The target is ArsD from Lactobacillales, a repressor of the arsenical resistance operon. Its site combines strands carrying hydrophobic and basic side chains with a helical stretch rich in glutamate.

Target sequence: MINIIYYIKENDLPVFRSNEFEAFKVIHDKEYQKNYKLLKEIEFETIVQYVSEDNKNIKNKNVKVLLECNLDLLPIVTINEKIVCKKRILSLEELSELLDIGFSIQEDNL

Starting nanobody sequence: QVQLVESGGGLVQAEGSLRLSCLVSGDIDSLLIMGWYRQAPGKQREFVARIIFDDGTKYADSVRGRFTISKDNSKKTLYLQMGSLQPEDTAVYYCRLLFGGTYWGQGTQVTVSS

Modelled complex:
Amino acid sequence: MINIIYYIKENDLPVFRSNEFEAFKVIHDKEYQKNYKLLKEIEFETIVQYVSEDNKNIKNKNVKVLLECNLDLLPIVTINEKIVCKKRILSLEELSELLDIGFSIQEDNL
Amino acid sequence: QVQLVESGGGLVQAEGSLRLSCLVSGDIDSLLIMGWYRQAPGKQREFVARIIFDDGTKYADSVRGRFTISKDNSKKTLYLQMGSLQPEDTAVYYCRLLFGGTYWGQGTQVTVSS
């Protein structure tokens, strides 16, 4: 199971490169996620959590600590609760390699 | 600026072993997608091994069972353990990081003598 969480500053539509925004839209599509599971036999899901000065209720402790002092670190992306990038979203190339290889976790029966 | 520095190459006899290291320095948030590639003289650079996240590994058919990729996130270091080396493994070995864009090291020479 691959859990991708995007922390995005509320009311701040970041200027994404067009291919980053297309990739972002695709991976949040529920039908795409369903078809991915059927094809790859691995699930992934995505969550967008909007963050503002008035709303910093973040469960991820590492993200919470980073954002207590500096919302300019947004956007932040985590995969399985680990921070993978700050001040940007994942690129098309990063998503392509992440999702094309799939994430096999069955070797140790997690 | 992000830099990748390979080490551990050298001259080794056939059936020998080497361990390559790749130290990542600079302002990066994660070692999410890393790999090893190699280029023999007169050939194109070819895929050797890749590690995604902490344990998603993939290998070229020619090295499967002989090579092991691993990393240490706390040391920002990628490893390639090479066993049962053969003369056809002779190449310059390159470390690759995908972080926004692709970064390459300068390479380390591995020479396997018969």
């Amino acid at each position: 199971m691959i859990n991708i969480i995007y922390y995005i500053k509320e009311n701040d539509l970041p200027v994404f490169r067009s291919n980053e925004f297309e990739a972002f839209k695709v991976i949040h599509d529920k039908e795409y996620q369903k078809n991915y599971k059927l094809l790859k036999e691995i699930e992934f899901e995505t969550i967008v959590q909007y963050v503002s000065e008035d709303n910093k209720n973040i469960k991820n402790k590492n993200v919470k600590v980073l954002l207590e002092c500096n919302l300019d670190l947004l956007p932040i992306v985590t995969i399985n609760e680990k921070i993978v990038c700050k001040k940007r979203i994942l690129s098309l190339e990063e998503l392509s390699e992440l999702l094309d290889i799939g994430f096999s976790i069955q070797e140790d029966n997690l | 600026q992000v830099q990748l520095v390979e080490s551990g190459g050298g001259l080794v006899q056939a059936e020998g072993s080497l361990r390559l290291s790749c130290l990542v320095s600079g302002d990066i948030d994660s070692l999410l997608i890393m790999g090893w590639y190699r280029q023999a003289p007169g050939k194109q650079r070819e895929f050797v091994a890749r590690i995604i996240f902490d344990d998603g590994t993939k290998y070229a058919d020619s090295v499967r069972g002989r090579f092991t990729i691993s990393k240490d996130n706390s040391k920002k270091t990628l490893y390639l353990q090479m066993g049962s080396l053969q003369p056809e493994d002779t190449a310059v070995y390159y470390c690759r990081l995908l972080f926004g864009g692709t970064y390459w090291g300068q390479g380390t020479q591995v020479t396997v003598s018969s």

Nothing here is measured: structures and outcomes alike are computed predictions. Each candidate is compared with the parent, the best design so far, and its changes are dropped unless it becomes the new parent. Numbering runs sequentially along each chain, without an antibody scheme.

## Position 53

In the binder's CDR2, F53 rests against target I79, N80 and K82. In the model, does F to S at position 53 tighten or loosen the complex? It loosens it. Serine only grazes K82, and is probably too small and polar to cover I79.

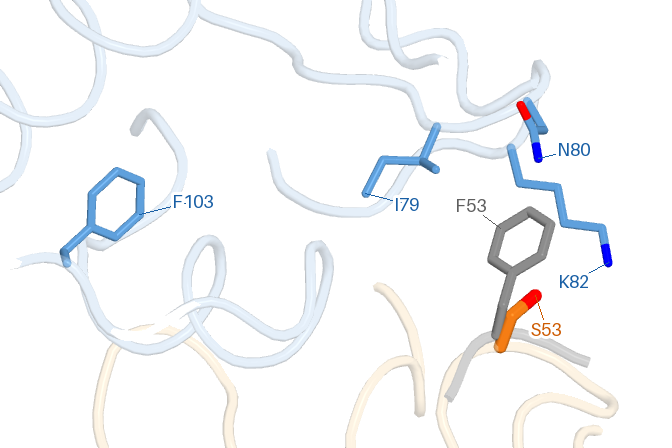
F to S at position 53 near target I79, N80 and K82, with the old side chain gray, the new one orange and target residues blue. Throughout, dashed lines are the polar contacts of just the one model drawn; the text goes by what most predictions agree on, which may be fewer bonds.

## Position 50

Binder R50 forms a salt bridge with target E97. Would you call R to W at position 50 a gain or a loss for binding? A large predicted loss. The model cannot place the binder reliably, perhaps because a bulky, neutral ring cannot pair with glutamate as a positive charge does.

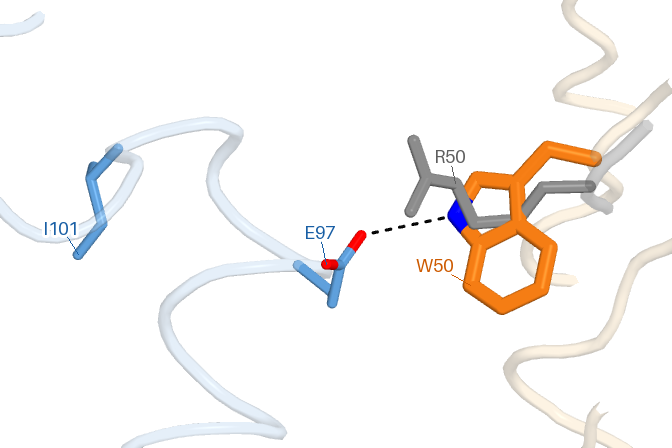
R to W at position 50, near target E97 and I101.

## Positions 32, 54 and 96

Binder L32 touches target I79 and V84, while binder D54 and R96 pair with target K82 and E97, respectively. Would we regret ordering L to Y at position 32, D to T at position 54 and R to P at position 96? Probably; predicted binding gets far worse. No dependable complex emerges. Lost charges, a crowded ring or proline's backbone constraints could each be responsible.

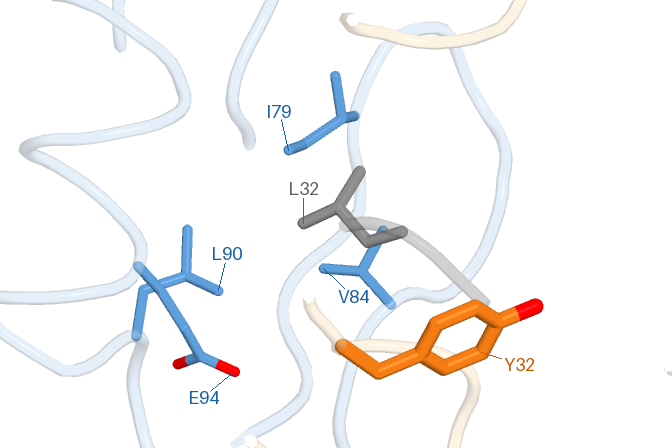
L to Y at position 32, overlaid on the parent's pose near target I79, V84, L90 and E94.

## Position 100

The backbone of binder G100, in CDR3, hydrogen-bonds to target S91 and E94. Should G to W at position 100 go into affinity maturation? No; it severely undermines predicted binding. The binder's placement becomes uncertain, suggesting that so close a backbone approach leaves no room for tryptophan.

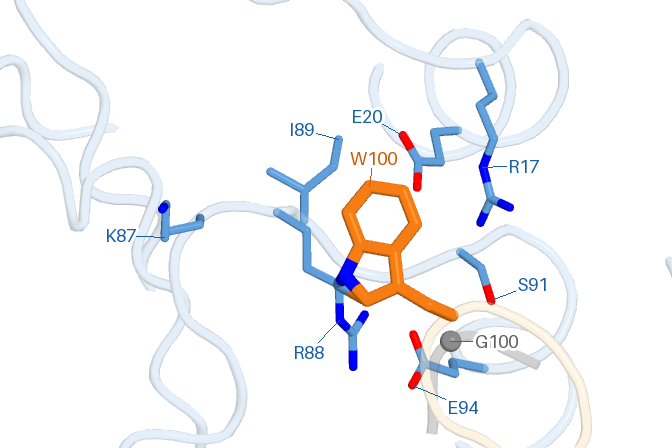
G to W at position 100, near target R88, I89, S91 and E94.

## Positions 29, 32 and 99

Binder D29 touches target C85 and holds K86 by a salt bridge and a hydrogen bond to its backbone. Binder L32 meets target I79 and V84, and binder F99 brushes V84, C85, R88 and E94. Do D to R at position 29, L to H at position 32 and F to S at position 99 tighten or loosen the modelled complex? They loosen it greatly, leaving no trustworthy arrangement. Repulsion between the new arginine and K86 is one possible contributor.

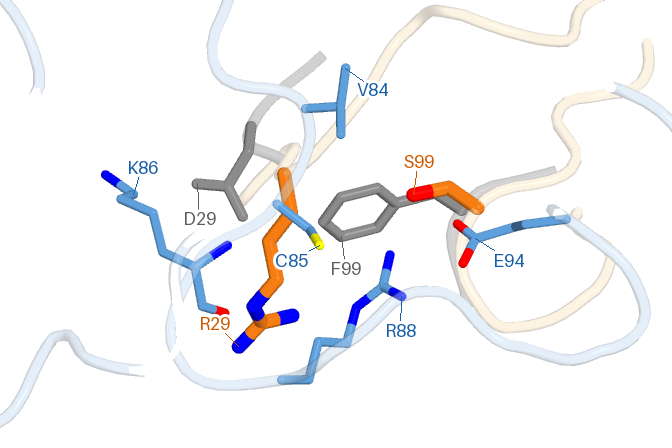
D to R at position 29 and F to S at position 99, overlaid on the parent's pose near target C85, K86 and R88.

## Position 50 again

Binder R50 still pairs with target E97. Is R to K at position 50 a gain or a loss, in your view? A predicted gain, and this candidate becomes the parent. Lysine keeps the salt bridge, while binder L32 loses contact with target I79. These contacts do not explain the improvement.

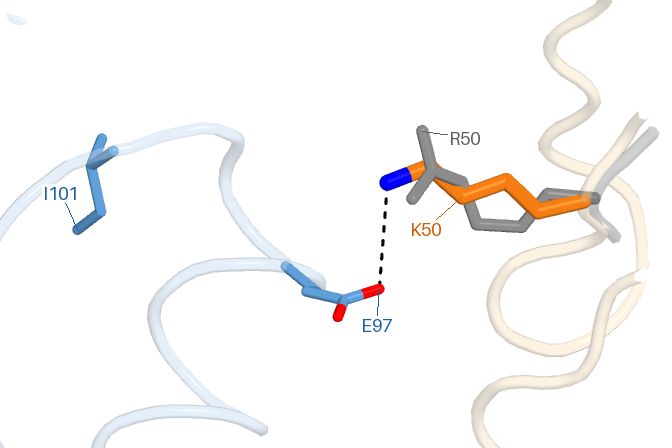
R to K at position 50, near target E97 and I101.

## Positions 52 and 56

Binder I52 lies against target L98, and binder G56 has no lasting partner. Would we regret I to R at position 52 with G to R at position 56? Probably; predicted binding worsens. R52 hydrogen-bonds to the backbone of target L98, and R56 stays unengaged. Some contacts appear elsewhere, but the losses, including the bridge from binder K50 to target E97, may outweigh them.

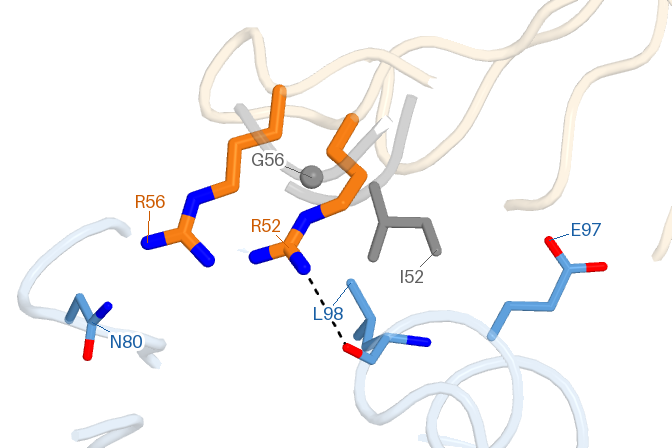
I to R at position 52 and G to R at position 56, near target N80, E97 and L98.

## Positions 30, 32 and 50

Binder S30 hydrogen-bonds to the backbone of target V84, binder L32 touches that valine, and binder K50 pairs with target E97. Should S to E at position 30, L to H at position 32 and K to R at position 50 go forward? No; predicted binding falls sharply. H32 and R50 keep those partners, while E30 reaches target C85, the K86 backbone and R88. The binder shifts and its D29 loses contacts with C85 and K86, so the glutamate may be displacing its neighbour.

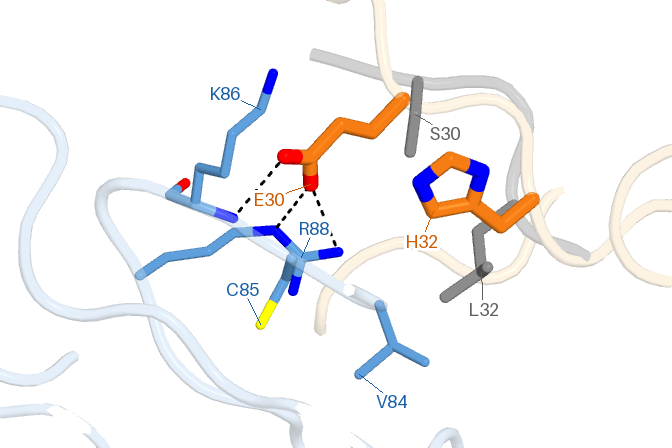
S to E at position 30 and L to H at position 32 near target V84, C85, K86 and R88, with the parent overlaid on the new pose.

## Positions 52 and 55

Binder I52 contacts target L98, whereas binder D55 has no regular partner. Do I to R at position 52 and D to G at position 55 tighten or loosen the modelled complex? They loosen it. R52 touches target L98 and bonds to its backbone, but binder F53 loses target N80 and binder D54 loses its bridge to K82. The changes may unsettle CDR2.

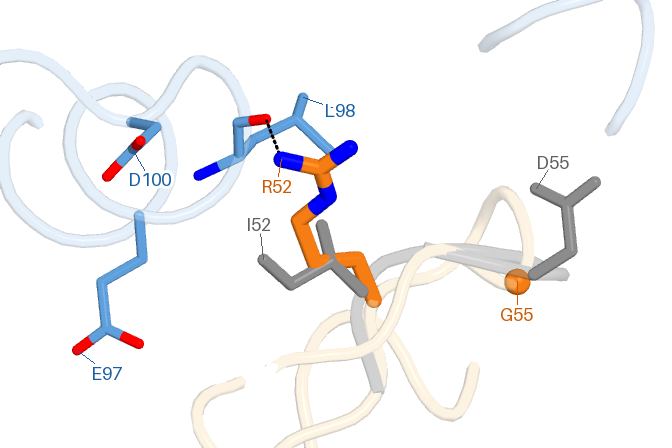
I to R at position 52 and D to G at position 55, near target E97, L98 and D100.

## Positions 30 and 50

Binder S30 bonds to the backbone of target V84, and binder K50 pairs with E97. Are S to D at position 30 and K to R at position 50 a gain or a loss? A large predicted loss. The binder shifts: D30 holds nothing steadily, R50 only skims target E97 and I101, and binder F53 leaves I79. Aspartate may suit the strand poorly, though its effect is not isolated.

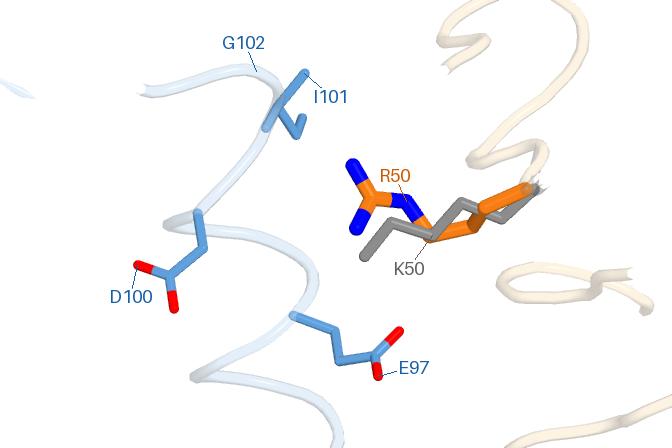
K to R at position 50 near target E97, D100 and I101, with the parent overlaid on the new pose.

## Positions 32, 99 and 102

Binder L32 and F99 lean on target V84 and R88, respectively, and binder T102 grazes E93. Would we regret L to R at position 32, F to Y at position 99 and T to R at position 102? Probably; predicted binding is far worse, with no reliable placement. Putting a charge against hydrophobic V84 is a plausible cause, but the other changes may share the blame.

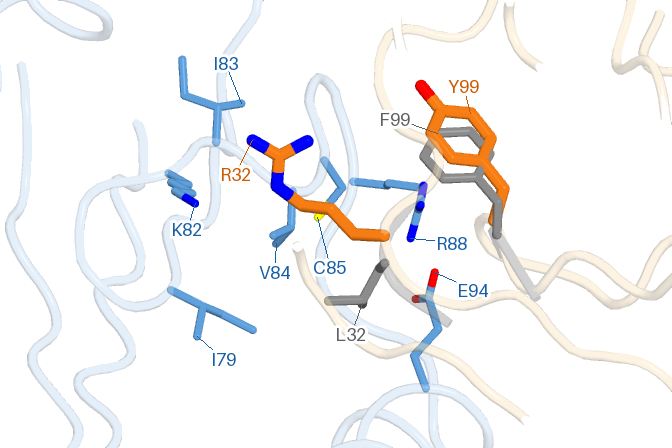
L to R at position 32 and F to Y at position 99, near target I79, V84 and R88.

## Position 96

Binder R96 forms salt bridges with target E93 and E97. Does R to D at position 96 belong in affinity maturation? No; it badly undermines predicted binding. The model finds no convincing complex, probably because a negative charge now faces the acidic helix.

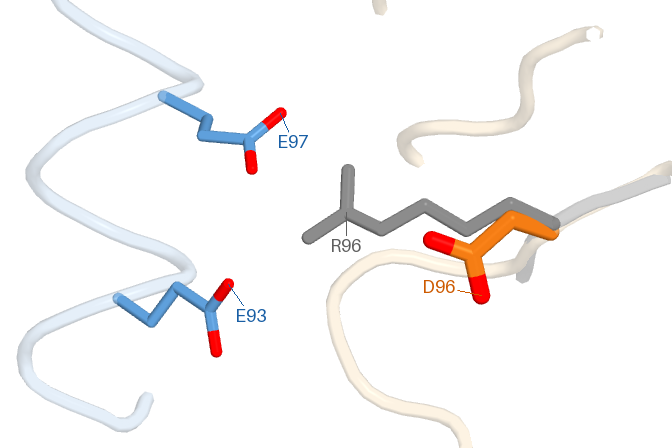
R to D at position 96, overlaid on the parent's pose near target E93 and E97.

## Positions 50, 53 and 99

Binder K50 pairs with target E97, binder F53 covers I79, N80 and K82, and binder F99 meets R88. Do K to R at position 50, F to V at position 53 and F to E at position 99 tighten or loosen the modelled complex? They loosen it greatly. R50 keeps the bridge, V53 touches I79 and E99 pairs with R88, but binder D29 loses its bridge to target K86. The new charge pair apparently cannot offset what is lost.

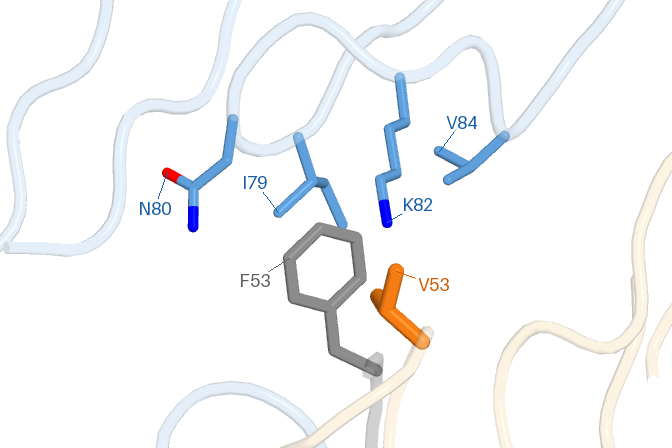
F to V at position 53, near target I79, N80, K82 and V84.

## Positions 53 and 56

Binder F53 sits against target I79, N80 and K82, while binder G56 is unengaged. Would you call F to V at position 53 with G to R at position 56 a gain or a loss? A predicted gain, and both enter the parent. V53 contacts target I79 and V84, and R56 touches target I2 and bonds to the L98 backbone. Binder K50 gains a bond to the E97 backbone, though binder D54 loses its bridge to K82. Both changes also appear in earlier losing candidates, so context seems to matter.

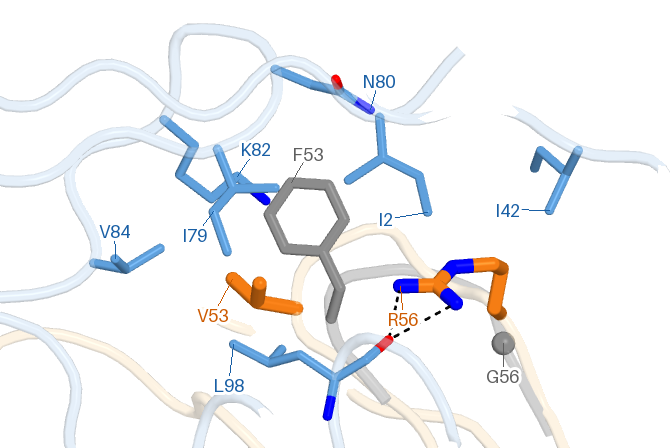
F to V at position 53 and G to R at position 56, near target I2, I79, V84 and L98.

## Positions 28, 52 and 99

Binder I28 has no stable contact, while binder I52 and F99 touch target L98 and C85, respectively. Would we regret I to V at position 28, I to N at position 52 and F to Q at position 99? No; predicted binding improves, and this becomes the parent. V28 stays unengaged, N52 retains target L98, and Q99 hydrogen-bonds to the V84 backbone. In CDR1, D29 and S30 trade their bonds to the K86 and V84 backbones for contacts with target I83 and K82, and binder D27 pairs with K86. This rearranged grip may explain the gain, but no single change can claim it.

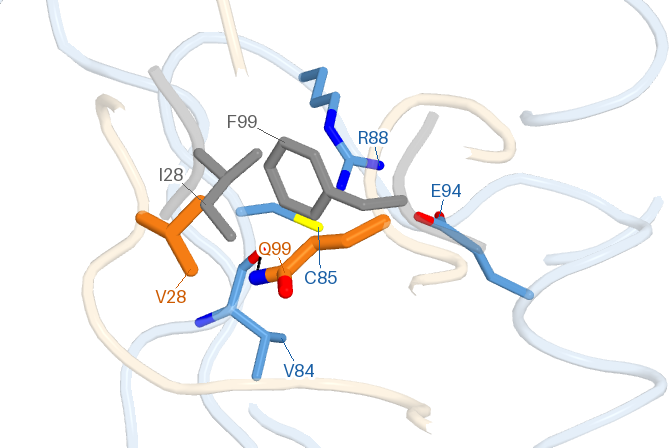
F to Q at position 99 and I to V at position 28, with target V84, C85, R88 and E94.

## Positions 56 and 102

Binder R56 now touches target I42 and bonds to the L98 backbone, and binder T102 brushes E93. Should R to G at position 56 and T to V at position 102 go forward? They are optional; predicted binding is about the same, and the parent stays. G56 loses those contacts and V102 still brushes E93, suggesting that the arginine is dispensable here.

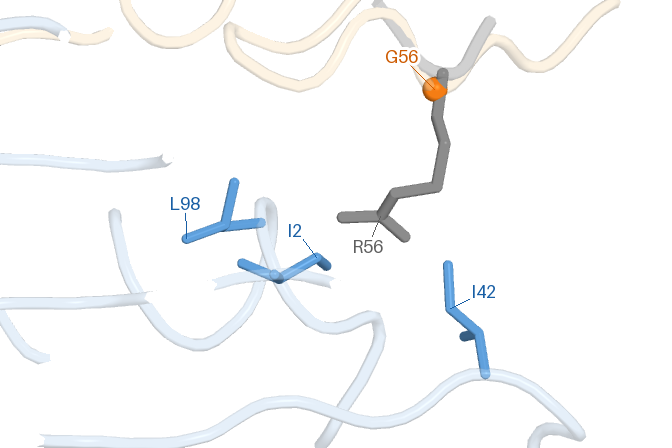
R to G at position 56, near target I2, I42 and L98.

## Positions 32 and 102

Binder L32 nestles against target V84, L90 and E94, while binder T102 just reaches E93. Do L to V at position 32 and T to K at position 102 tighten or loosen the modelled complex? They loosen it greatly. V32 keeps only V84. K102 pairs with E93, but binder R96 loses that glutamate and binder D27 loses target K86. Valine may be too short, and lysine may compete with R96.

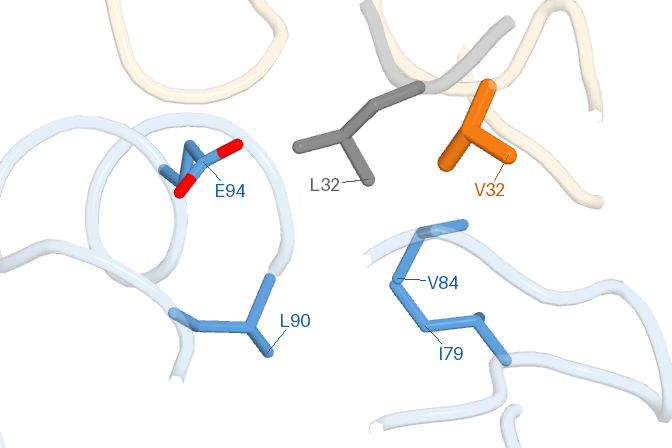
L to V at position 32, near target I79, V84, L90 and E94.

## Position 33

Binder I33 lies across target E94, E97 and L98. Is I to K at position 33 a gain or a loss? A large predicted loss. Lysine forms a salt bridge with E97 and bonds to its backbone, but isoleucine's packing disappears. Binder K50 also loses its bond to that backbone, and binder L32 and V53 lose target L90 and V84, respectively. A snug fit seems to matter more here than another charge.

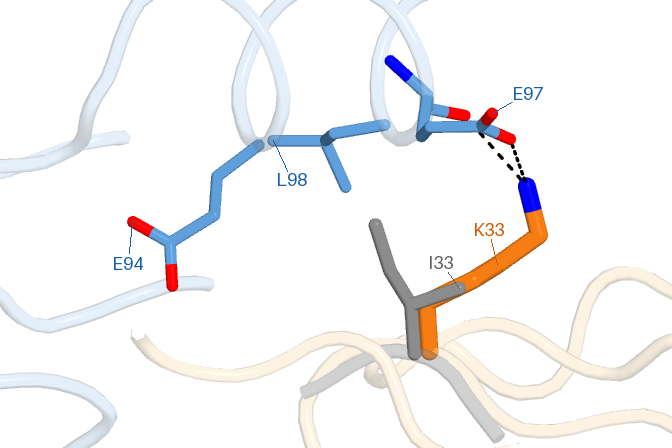
I to K at position 33, near target E94, E97 and L98.

## What this target wants

The best design is predicted to bind far better than the start. It carries I to V at position 28, R to K at position 50, I to N at position 52, F to V at position 53, G to R at position 56 and F to Q at position 99.

Final sequence: QVQLVESGGGLVQAEGSLRLSCLVSGDVDSLLIMGWYRQAPGKQREFVAKINVDDRTKYADSVRGRFTISKDNSKKTLYLQMGSLQPEDTAVYYCRLLQGGTYWGQGTQVTVSS

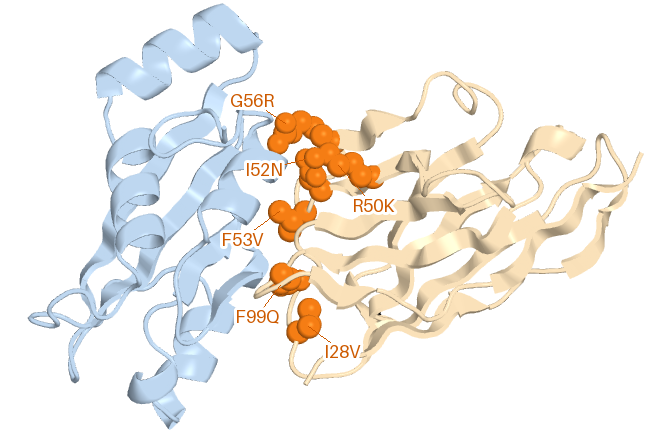
The final complex, with the target pale blue, the binder pale orange and side chains that differ from the start as orange spheres.

Against the target's acidic helix, the predictions favor well-placed positive charges: binder R96 facing E93 and E97, and lysine over arginine at position 50. They also favor hydrophobic packing from binder I33, and glycine at position 100, whose backbone bonds to target E94. The binder's own L98 lies on this helix too, but is never varied.

Along the strands, the favored design sets hydrophobic L32 and V53 against the target patch of I79, V84 and L90, and acidic D27 and D29 against target K86. Polar binder S30 and Q99 hydrogen-bond to the target backbone. These preferences are less certain, since they rest mostly on modelled contacts and combined changes.

The predictions argue against tryptophan at binder position 50 or 100, aspartate at 96, serine at 53 and lysine at 33. Every candidate that replaces L32, makes position 30 acidic or puts arginine at 52 also loses, though always alongside other changes. Above all, they disfavor adding a salt bridge at the expense of existing packing or charge pairs.